Designing a minibinder against a Lachnospiraceae DUF3783 protein

A protein surface that mixes charged side chains, nonpolar patches and exposed backbone poses a chemical problem: a binder must cover the nonpolar parts while replacing the hydrogen bonds that polar groups made with water. Here that surface belonged to a DUF3783 domain-containing protein from Lachnospiraceae, and the binder was a helical protein of 63 residues. All structures and changes in binding were computed, not measured at the bench.

Target sequence: MIKTNGEQVLLYGMKDLEKERRLKGILIRMGVRIKNVSFTQCGEKVGYLAGIKGFEPNVSMEEKEPVQEEMMILKGFSNMRLDLLLKEMKKNNARVDLKAIITENNQHWNLWELSEELRKEHEAMKQS

Starting binder: METPRERRRRRLFPIFKHMIRRHGLTEGQGQLYVLIYNRDDENREEILEVFRAALAQVEREEA

This is the structural model for those sequences.
Amino acid sequence: MIKTNGEQVLLYGMKDLEKERRLKGILIRMGVRIKNVSFTQCGEKVGYLAGIKGFEPNVSMEEKEPVQEEMMILKGFSNMRLDLLLKEMKKNNARVDLKAIITENNQHWNLWELSEELRKEHEAMKQS
Amino acid sequence: METPRERRRRRLFPIFKHMIRRHGLTEGQGQLYVLIYNRDDENREEILEVFRAALAQVEREEA
């Protein structure tokens, strides 16, 4: 079996240049592909942005403000590789609060929908 | 008097059901793992137990 799936991270809205450099350094050292997502792509589905088969670009006439928070979307990681990445991010002070793996359901969401859900999840976990 | 374990379950159970419904039965656990990893949380195993209970309940409700 030829394995063609690669680990990929979609980065959106990173504002702290030094943190971004540290994060990208981790990803490069791990051999993870990096895709930068533009503020103009908030209307695109996660699956499209990640290059998943069967997704088409969204013909958007959206007038909504871009998502203001930084986000990180993780594709193709095993549990062991995910654990390594998250540990390296913590060790290198490269925290990104809104993070998601790609799932069967959320691949159909655009970034506005994804960010809203991740924000709720992040806030809920702070209370425990 | 409610124990810390009971409080954790009461607070987290409905949140986890919502996450499972939003992300799906199979992949909700992976997303939870991403979320809790940013926490310095000595109660991680108990949190996972609450999640598994929520998953089982959603599975029954979706059957």
């Amino acid at each position: 079996m030829i394995k063609t799936n690669g680990e990929q991270v979609l980065l959106y809205g990173m504002k702290d240049l030094e943190k971004e450099r540290r994060l990208k350094g981790i990803l490069i050292r791990m051999g993870v592909r990096i895709k930068n997502v533009s503020f103009t792509q908030c209307g695109e589905k996660v699956g499209y942005l990640a290059g998943i088969k069967g997704f088409e670009p969204n013909v958007s006439m959206e007038e909504k403000e871009p998502v203001q928070e930084e986000m990180m979307i993780l594709k193709g990681f095993s549990n062991m590789r995910l654990d390594l990445l998250l540990k390296e991010m913590k060790k290198n002070n490269a925290r990104v609060d809104l993070k998601a793996i790609i799932t069967e359901n959320n691949q159909h969401w655009n970034l506005w929908e994804l960010s809203e859900e991740l924000r709720k999840e992040h806030e809920a976990m702070k209370q425990s | 008097m409610e124990t810390p374990r009971e409080r954790r379950r009461r607070r987290l159970f409905p949140i986890f059901k919502h996450m499972i419904r939003r992300h799906g039965l199979t992949e909700g656990q992976g997303q939870l793992y991403v979320l809790i990893y940013n926490r310095d949380d000595e109660n991680r195993e108990e949190i996972l137990e609450v999640f598994r209970a929520a998953l089982a309940q959603v599975e029954r409700e979706e059957a």

Every mutation below was made in the binder, and each variant was compared with the running best, initially the starting design.

Variant 1. The predicted outcome of Glu27→Asp/Arg39→Leu for engagement of the target was essentially no change. Neither this variant nor the starting design could be placed reliably on the target, so there were no contacts to interpret. The starting design stayed.

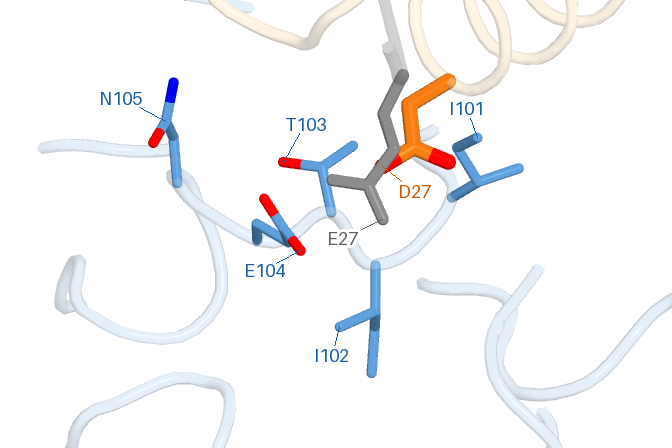
Glu27→Asp near target residues Ile101 to Asn105, with the old side chain in gray, the new one in orange and the target's residues in blue. Dashes in these pictures mark polar contacts in a single prediction; the text counts only contacts that most of the models share.

Variant 2. With Leu12→Arg/Met19→Lys/Gly30→Phe, predicted binding went down. Two nonpolar side chains in helix 1 became charged and helix 2 gained a bulky ring, but the binder's placement remained too uncertain to explain the loss.

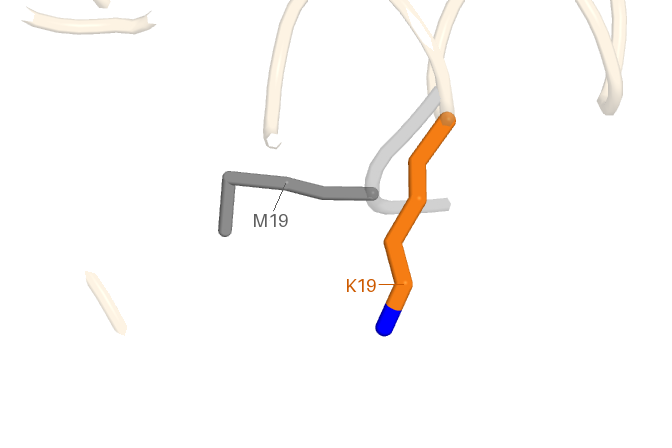
Met19→Lys, with the old binder laid onto the new pose and no target residue near enough to draw.

Variant 3. The Glu27→Gly variant was predicted to bind far more strongly. The binder now took a defined position, with the backbone of Gly27, early in helix 2, hydrogen-bonded to target Glu104. Removing the acidic side chain probably relieved repulsion or crowding there, which would also explain why aspartate had not helped. This became the running best.

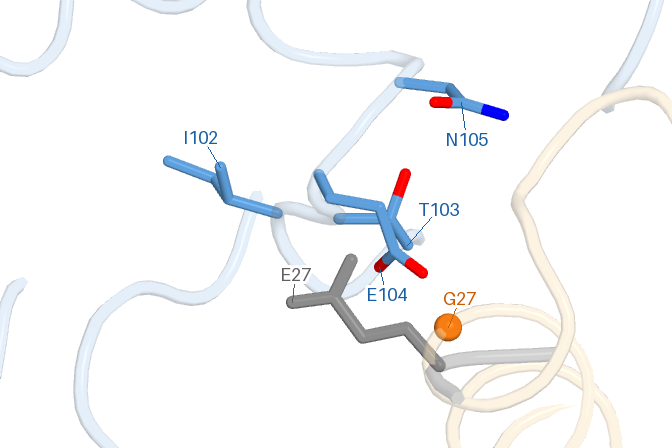
Glu27→Gly beside target Ile102, Thr103, Glu104 and Asn105.

Variant 4. Had Leu12→Ser/Val34→Tyr been adopted, the target would have been held about equally tightly, by prediction. Binder Leu12 had rested on target Ser128, and binder Val34 on target Leu82 and Lys99; neither replacement kept a lasting contact. The binder shifted, and new contacts, including its Gln29 against target Ile101, may have compensated.

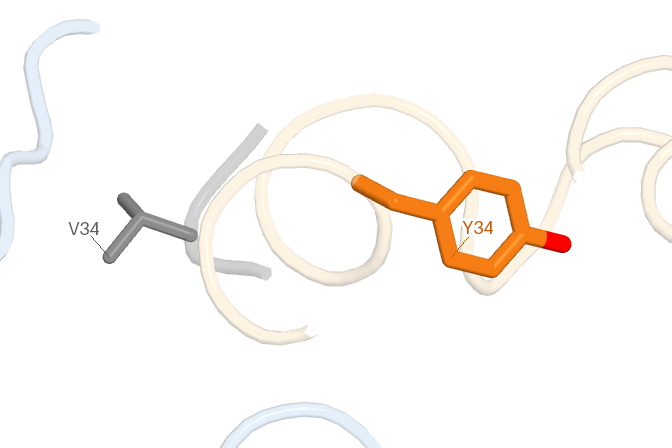
Val34→Tyr, with the old binder superimposed on the new pose and no target residue in drawing range.

Variant 5. Calculations indicated that Thr26→Lys/Val34→Leu/Ile47→Val favored complex formation. In helix 2, Leu34 lay against target Leu86, Lys99 and Ala100, plausibly helped by its longer reach. The Lys26 backbone hydrogen-bonded to target Glu104, which threonine had only grazed, while Val47 made no persistent contact. Binder His23 also gained hydrogen bonds to target Thr103 and Asn105. All three mutations were carried forward, their separate shares unknown.

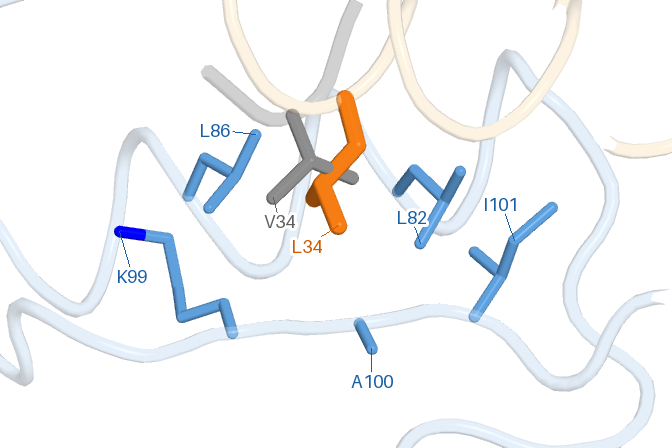
Val34→Leu among target Leu82, Leu86, Lys99, Ala100 and Ile101.

Variant 6. Tyr33→Arg/Leu34→Glu was predicted to be a large setback. Binder Arg33 formed a salt bridge with target Asp83, and binder Glu34 another with target Lys99. However, the new carboxylate also sat against target Leu86 and near the like charge of target Glu121. Burial and repulsion may have cost more than the salt bridges repaid.

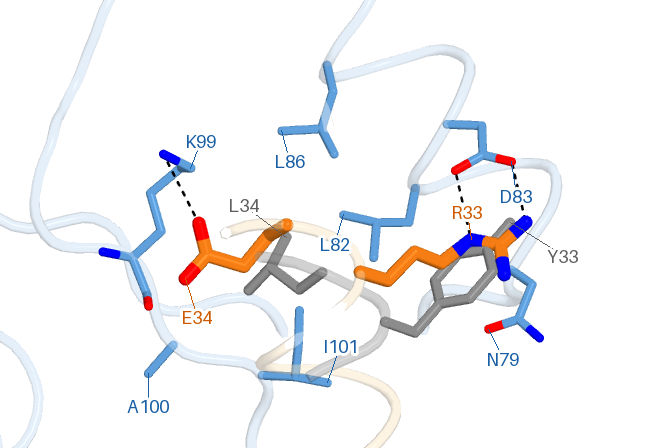
Tyr33→Arg/Leu34→Glu with target residues including Asp83, Leu86 and Lys99.

Variant 7. The computed outcome of Asn38→Met was little change in engagement. This loop position still touched target Leu86 and now reached target Lys99 as well. The extra contact brought no evident benefit, and asparagine stayed.

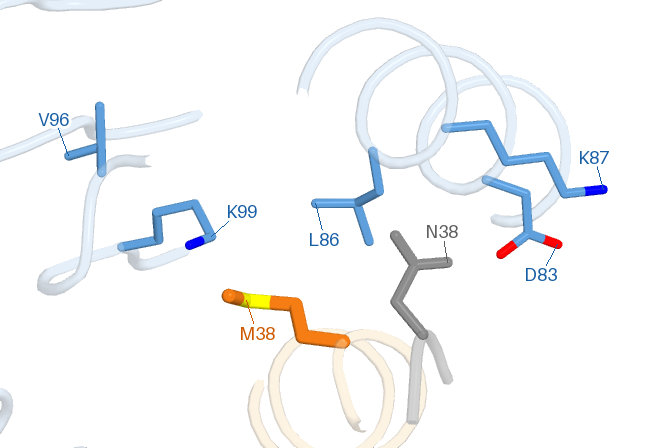
Asn38→Met near target Asp83, Leu86, Lys87, Val96 and Lys99.

Variant 8. With Arg44→Lys/Glu45→Ala, modelled binding went up. Neither helix 3 position engaged the target consistently, before or after, although the backbone of binder Asn38 gained a hydrogen bond to target Lys90. The effect was presumably indirect, perhaps through the seating of the preceding loop. Both mutations joined the running best.

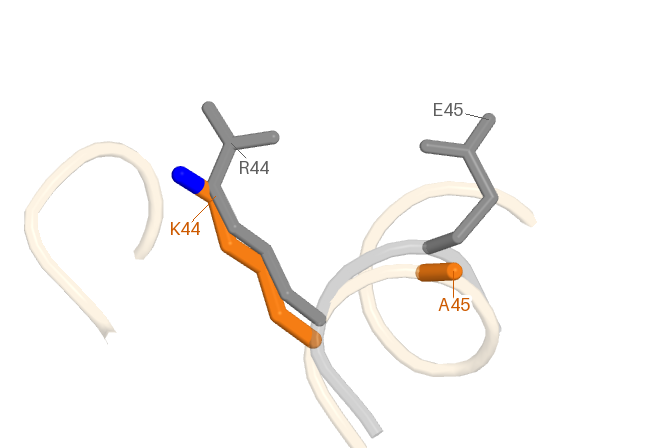
Arg44→Lys/Glu45→Ala, with no target residue close enough to show.

Variant 9. The Phe16→Gln variant was expected to bind far less strongly. The phenylalanine ring in helix 1 had pressed against target Met125, whereas glutamine scarcely reached it. Aromatic rings pair well with methionine, and a polar amide probably could not supply the same nonpolar cover.

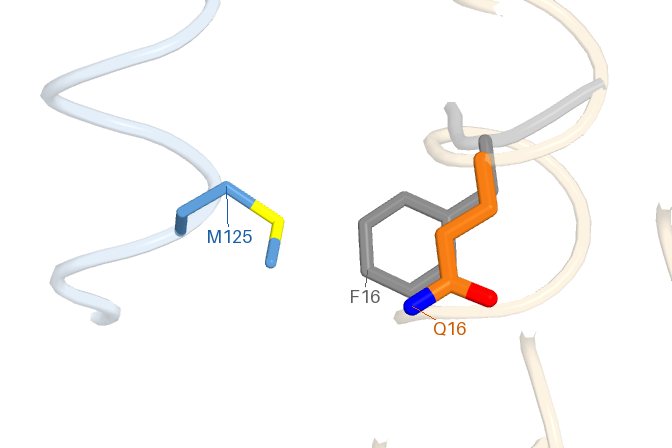
Phe16→Gln beside target Met125.

Variant 10. Had Ile15→Val/His23→Gln/Arg60→Ala been adopted, the predicted hold on the target would have been weaker. In helix 1, Val15 still met target Ala124, and Gln23 kept histidine's hydrogen bonds but no longer packed against target Asn106. Binder position 60 stayed out of the interface. The binder moved, and its Leu25 and Lys26 lost their backbone bonds to target Glu104.

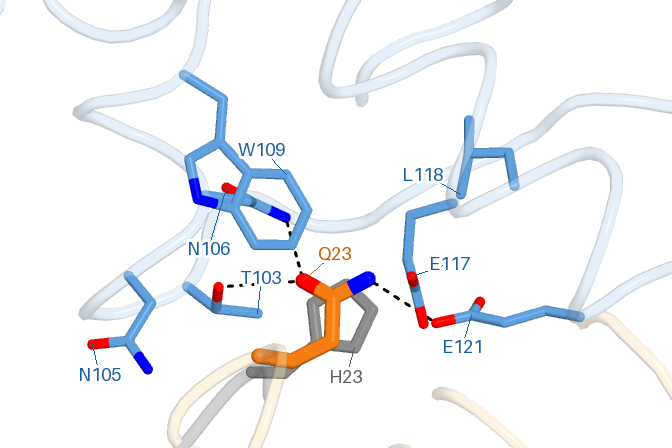
His23→Gln among target residues including Thr103, Asn106, Trp109 and Glu121.

Variant 11. Calculations indicated that Ile15→Val/His23→Gln strongly disfavored complex formation. Local contacts changed as in variant 10, and the displaced binder lost the bonds from its residues 25 to 27 to target Glu104. Side-chain shape may therefore have mattered even with hydrogen-bond partners preserved, though neither mutation was isolated. The contacts did not reveal how Arg60→Ala might have softened the loss.

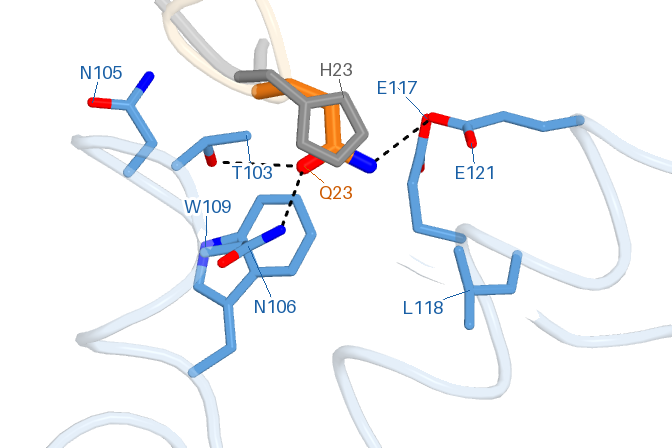
His23→Gln with target residues including Thr103, Asn105, Asn106 and Trp109.

Variant 12. Leu12→Asn/Arg39→Glu was computed to be a severe setback. Binder Asn12 left target Ser128 and only brushed target Ala124. In the binder's loop, Arg39 had hydrogen-bonded to target Met125 and Ser128, whereas glutamate merely leaned on the methionine. A carboxylate cannot donate hydrogen bonds to backbone carbonyls, which may explain part of the loss.

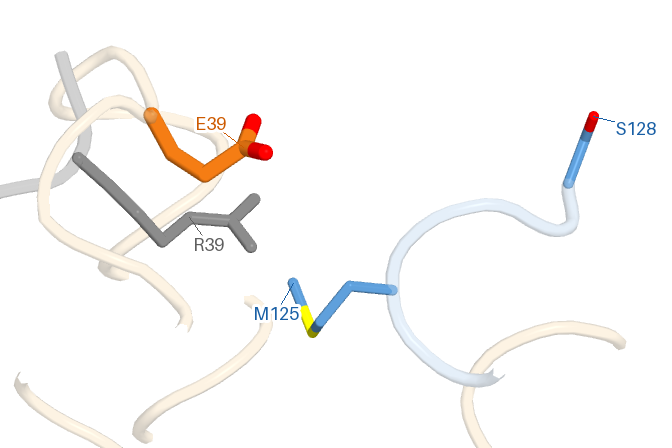
Arg39→Glu beside target Met125 and Ser128.

Variant 13. The predicted outcome of His18→Arg/Lys26→Arg/Gln31→Asn was a large loss of engagement. Binder Arg18 formed a salt bridge with target Glu117 but approached the positive target Lys120, and binder Arg26 lost the bond to target Glu104. In helix 2, Gln31 had hydrogen-bonded to target Glu121 and the backbone of target Lys99 and Ile101. Asparagine, probably too short to span them, kept only the last.

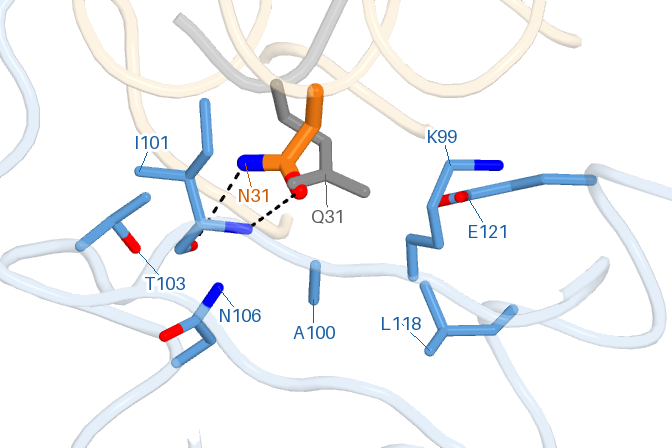
Gln31→Asn with target residues including Lys99, Ala100, Ile101 and Glu121.

Variant 14. With Ile15→Val/His23→Gln/Asn38→Asp, predicted binding fell sharply. Binder Asp38 traded contacts with target Leu86 and Lys90 for a salt bridge with target Arg95. This did not rescue the other two mutations: the binder again shifted and lost its backbone bonds to target Glu104.

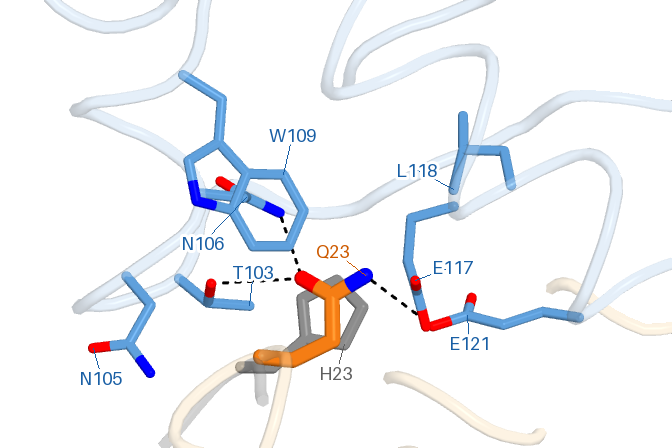
His23→Gln near target residues including Asn106, Trp109, Glu117 and Glu121.

Variant 15. The Arg39→Leu variant was modelled as binding less strongly. Leucine made only glancing contact with target Met125 and could not replace arginine's hydrogen bonds to that residue and target Ser128. The same mutation had shown no cost within variant 1, perhaps because there was then no settled interface to disturb.

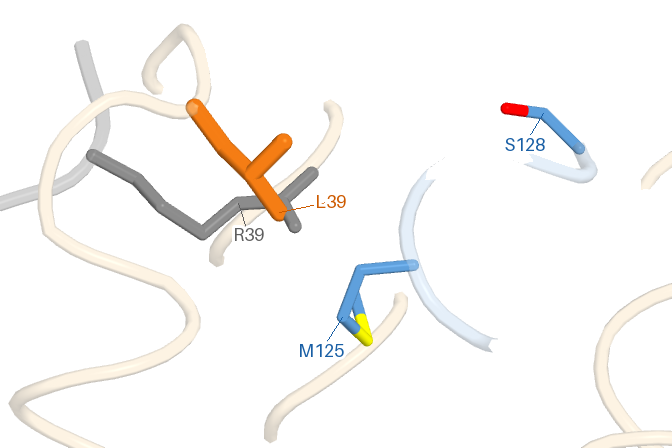
Arg39→Leu next to target Met125 and Ser128.

Variant 16. Had Ala53→Met been adopted, the target would have been held more weakly, according to the prediction. Neither side chain at this helix 3 position made sustained contact with the target, so the contacts left the result unexplained.

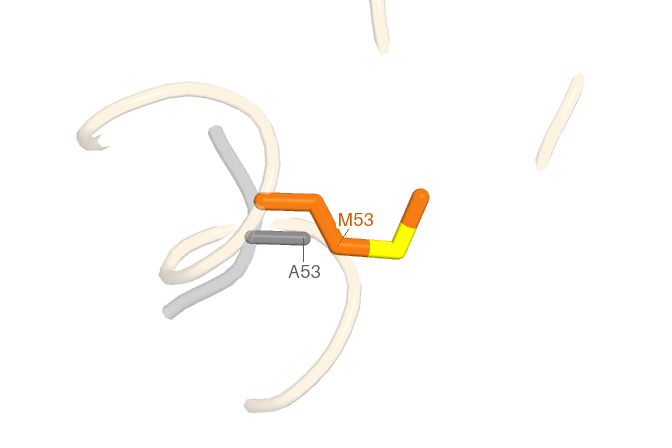
Ala53→Met, with no target residue near enough to appear.

Variant 17. Calculations indicated that Leu12→Ala greatly disfavored complex formation. Alanine lost the contact with target Ser128, and distant bonds, from binder His23 to target Asn105 and binder Leu25 to target Glu104, also disappeared. Leucine's bulk probably steadied this particular arrangement; serine had been tolerated in variant 4, but in an earlier design, with a second mutation and a shifted pose.

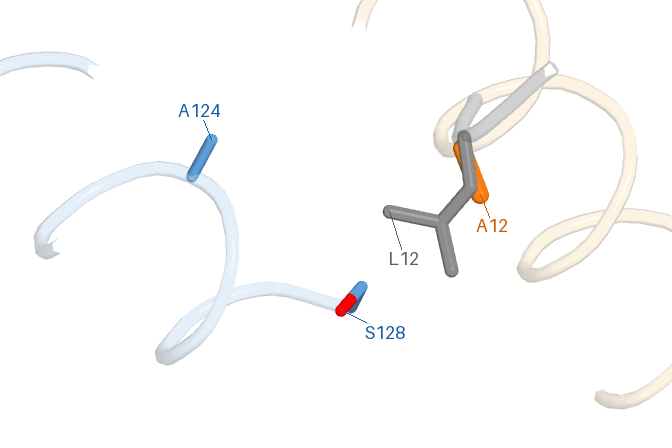
Leu12→Ala near target Ala124 and Ser128.

Variant 18. His18→Tyr was predicted to be roughly a wash. Tyrosine preserved the hydrogen bond from helix 1 to target Glu117 and added packing against it, suggesting that either polar ring served. The running best was unchanged.

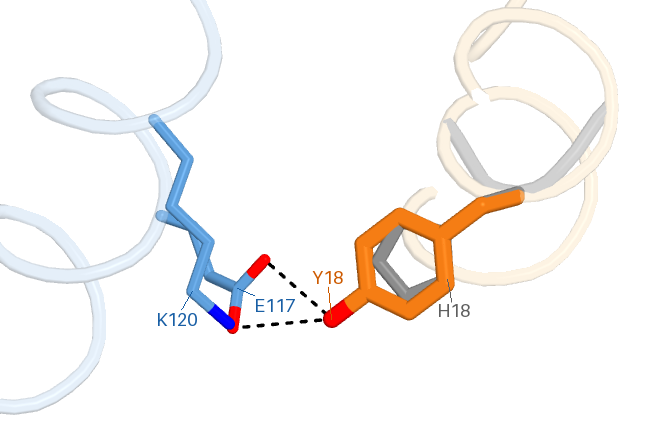
His18→Tyr beside target Glu117 and Lys120.

The overall best was variant 8, carrying Thr26→Lys/Glu27→Gly/Val34→Leu/Arg44→Lys/Glu45→Ala/Ile47→Val. Its interface was modelled with confidence, and its predicted binding far exceeded that of the start.

Final binder: METPRERRRRRLFPIFKHMIRRHGLKGGQGQLYLLIYNRDDENKAEVLEVFRAALAQVEREEA

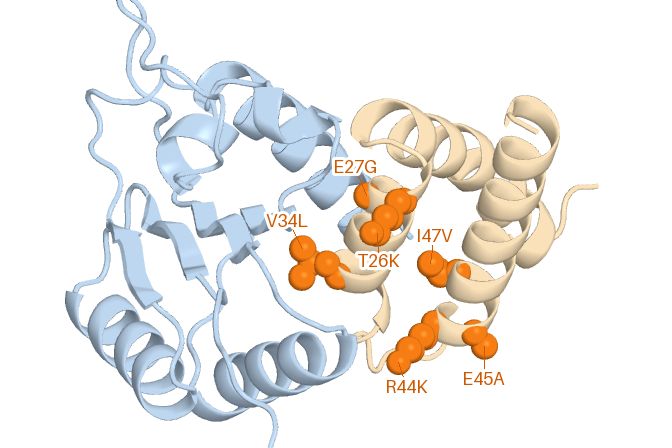
The final complex, with the target in pale blue, the binder in pale orange and side chains that differ from the start as orange spheres.

Against this target, the predictions favored presenting the backbone of binder residues 25 to 27 to target Glu104, with glycine rather than an acid at 27. They favored large nonpolar side chains in helix 1, with Phe16 on target Met125 and Leu12 on target Ser128, and a long hydrogen-bond donor, binder Arg39, facing the target's terminal backbone. Single mutations supported each of these side-chain choices.

Combined mutations pointed less certainly to binder His23 near target Thr103, Asn106 and Trp109, to binder Gln31 spanning the target's strand, and to binder Leu34 against target Leu86 and Ala100. Binder positions 18 and 38 tolerated tyrosine and methionine, respectively. The predictions argued against shortening well-fitted side chains, placing acids at binder positions 34 or 39, and giving up existing contacts for salt bridges, since every variant whose mutated residues gained one fared much worse.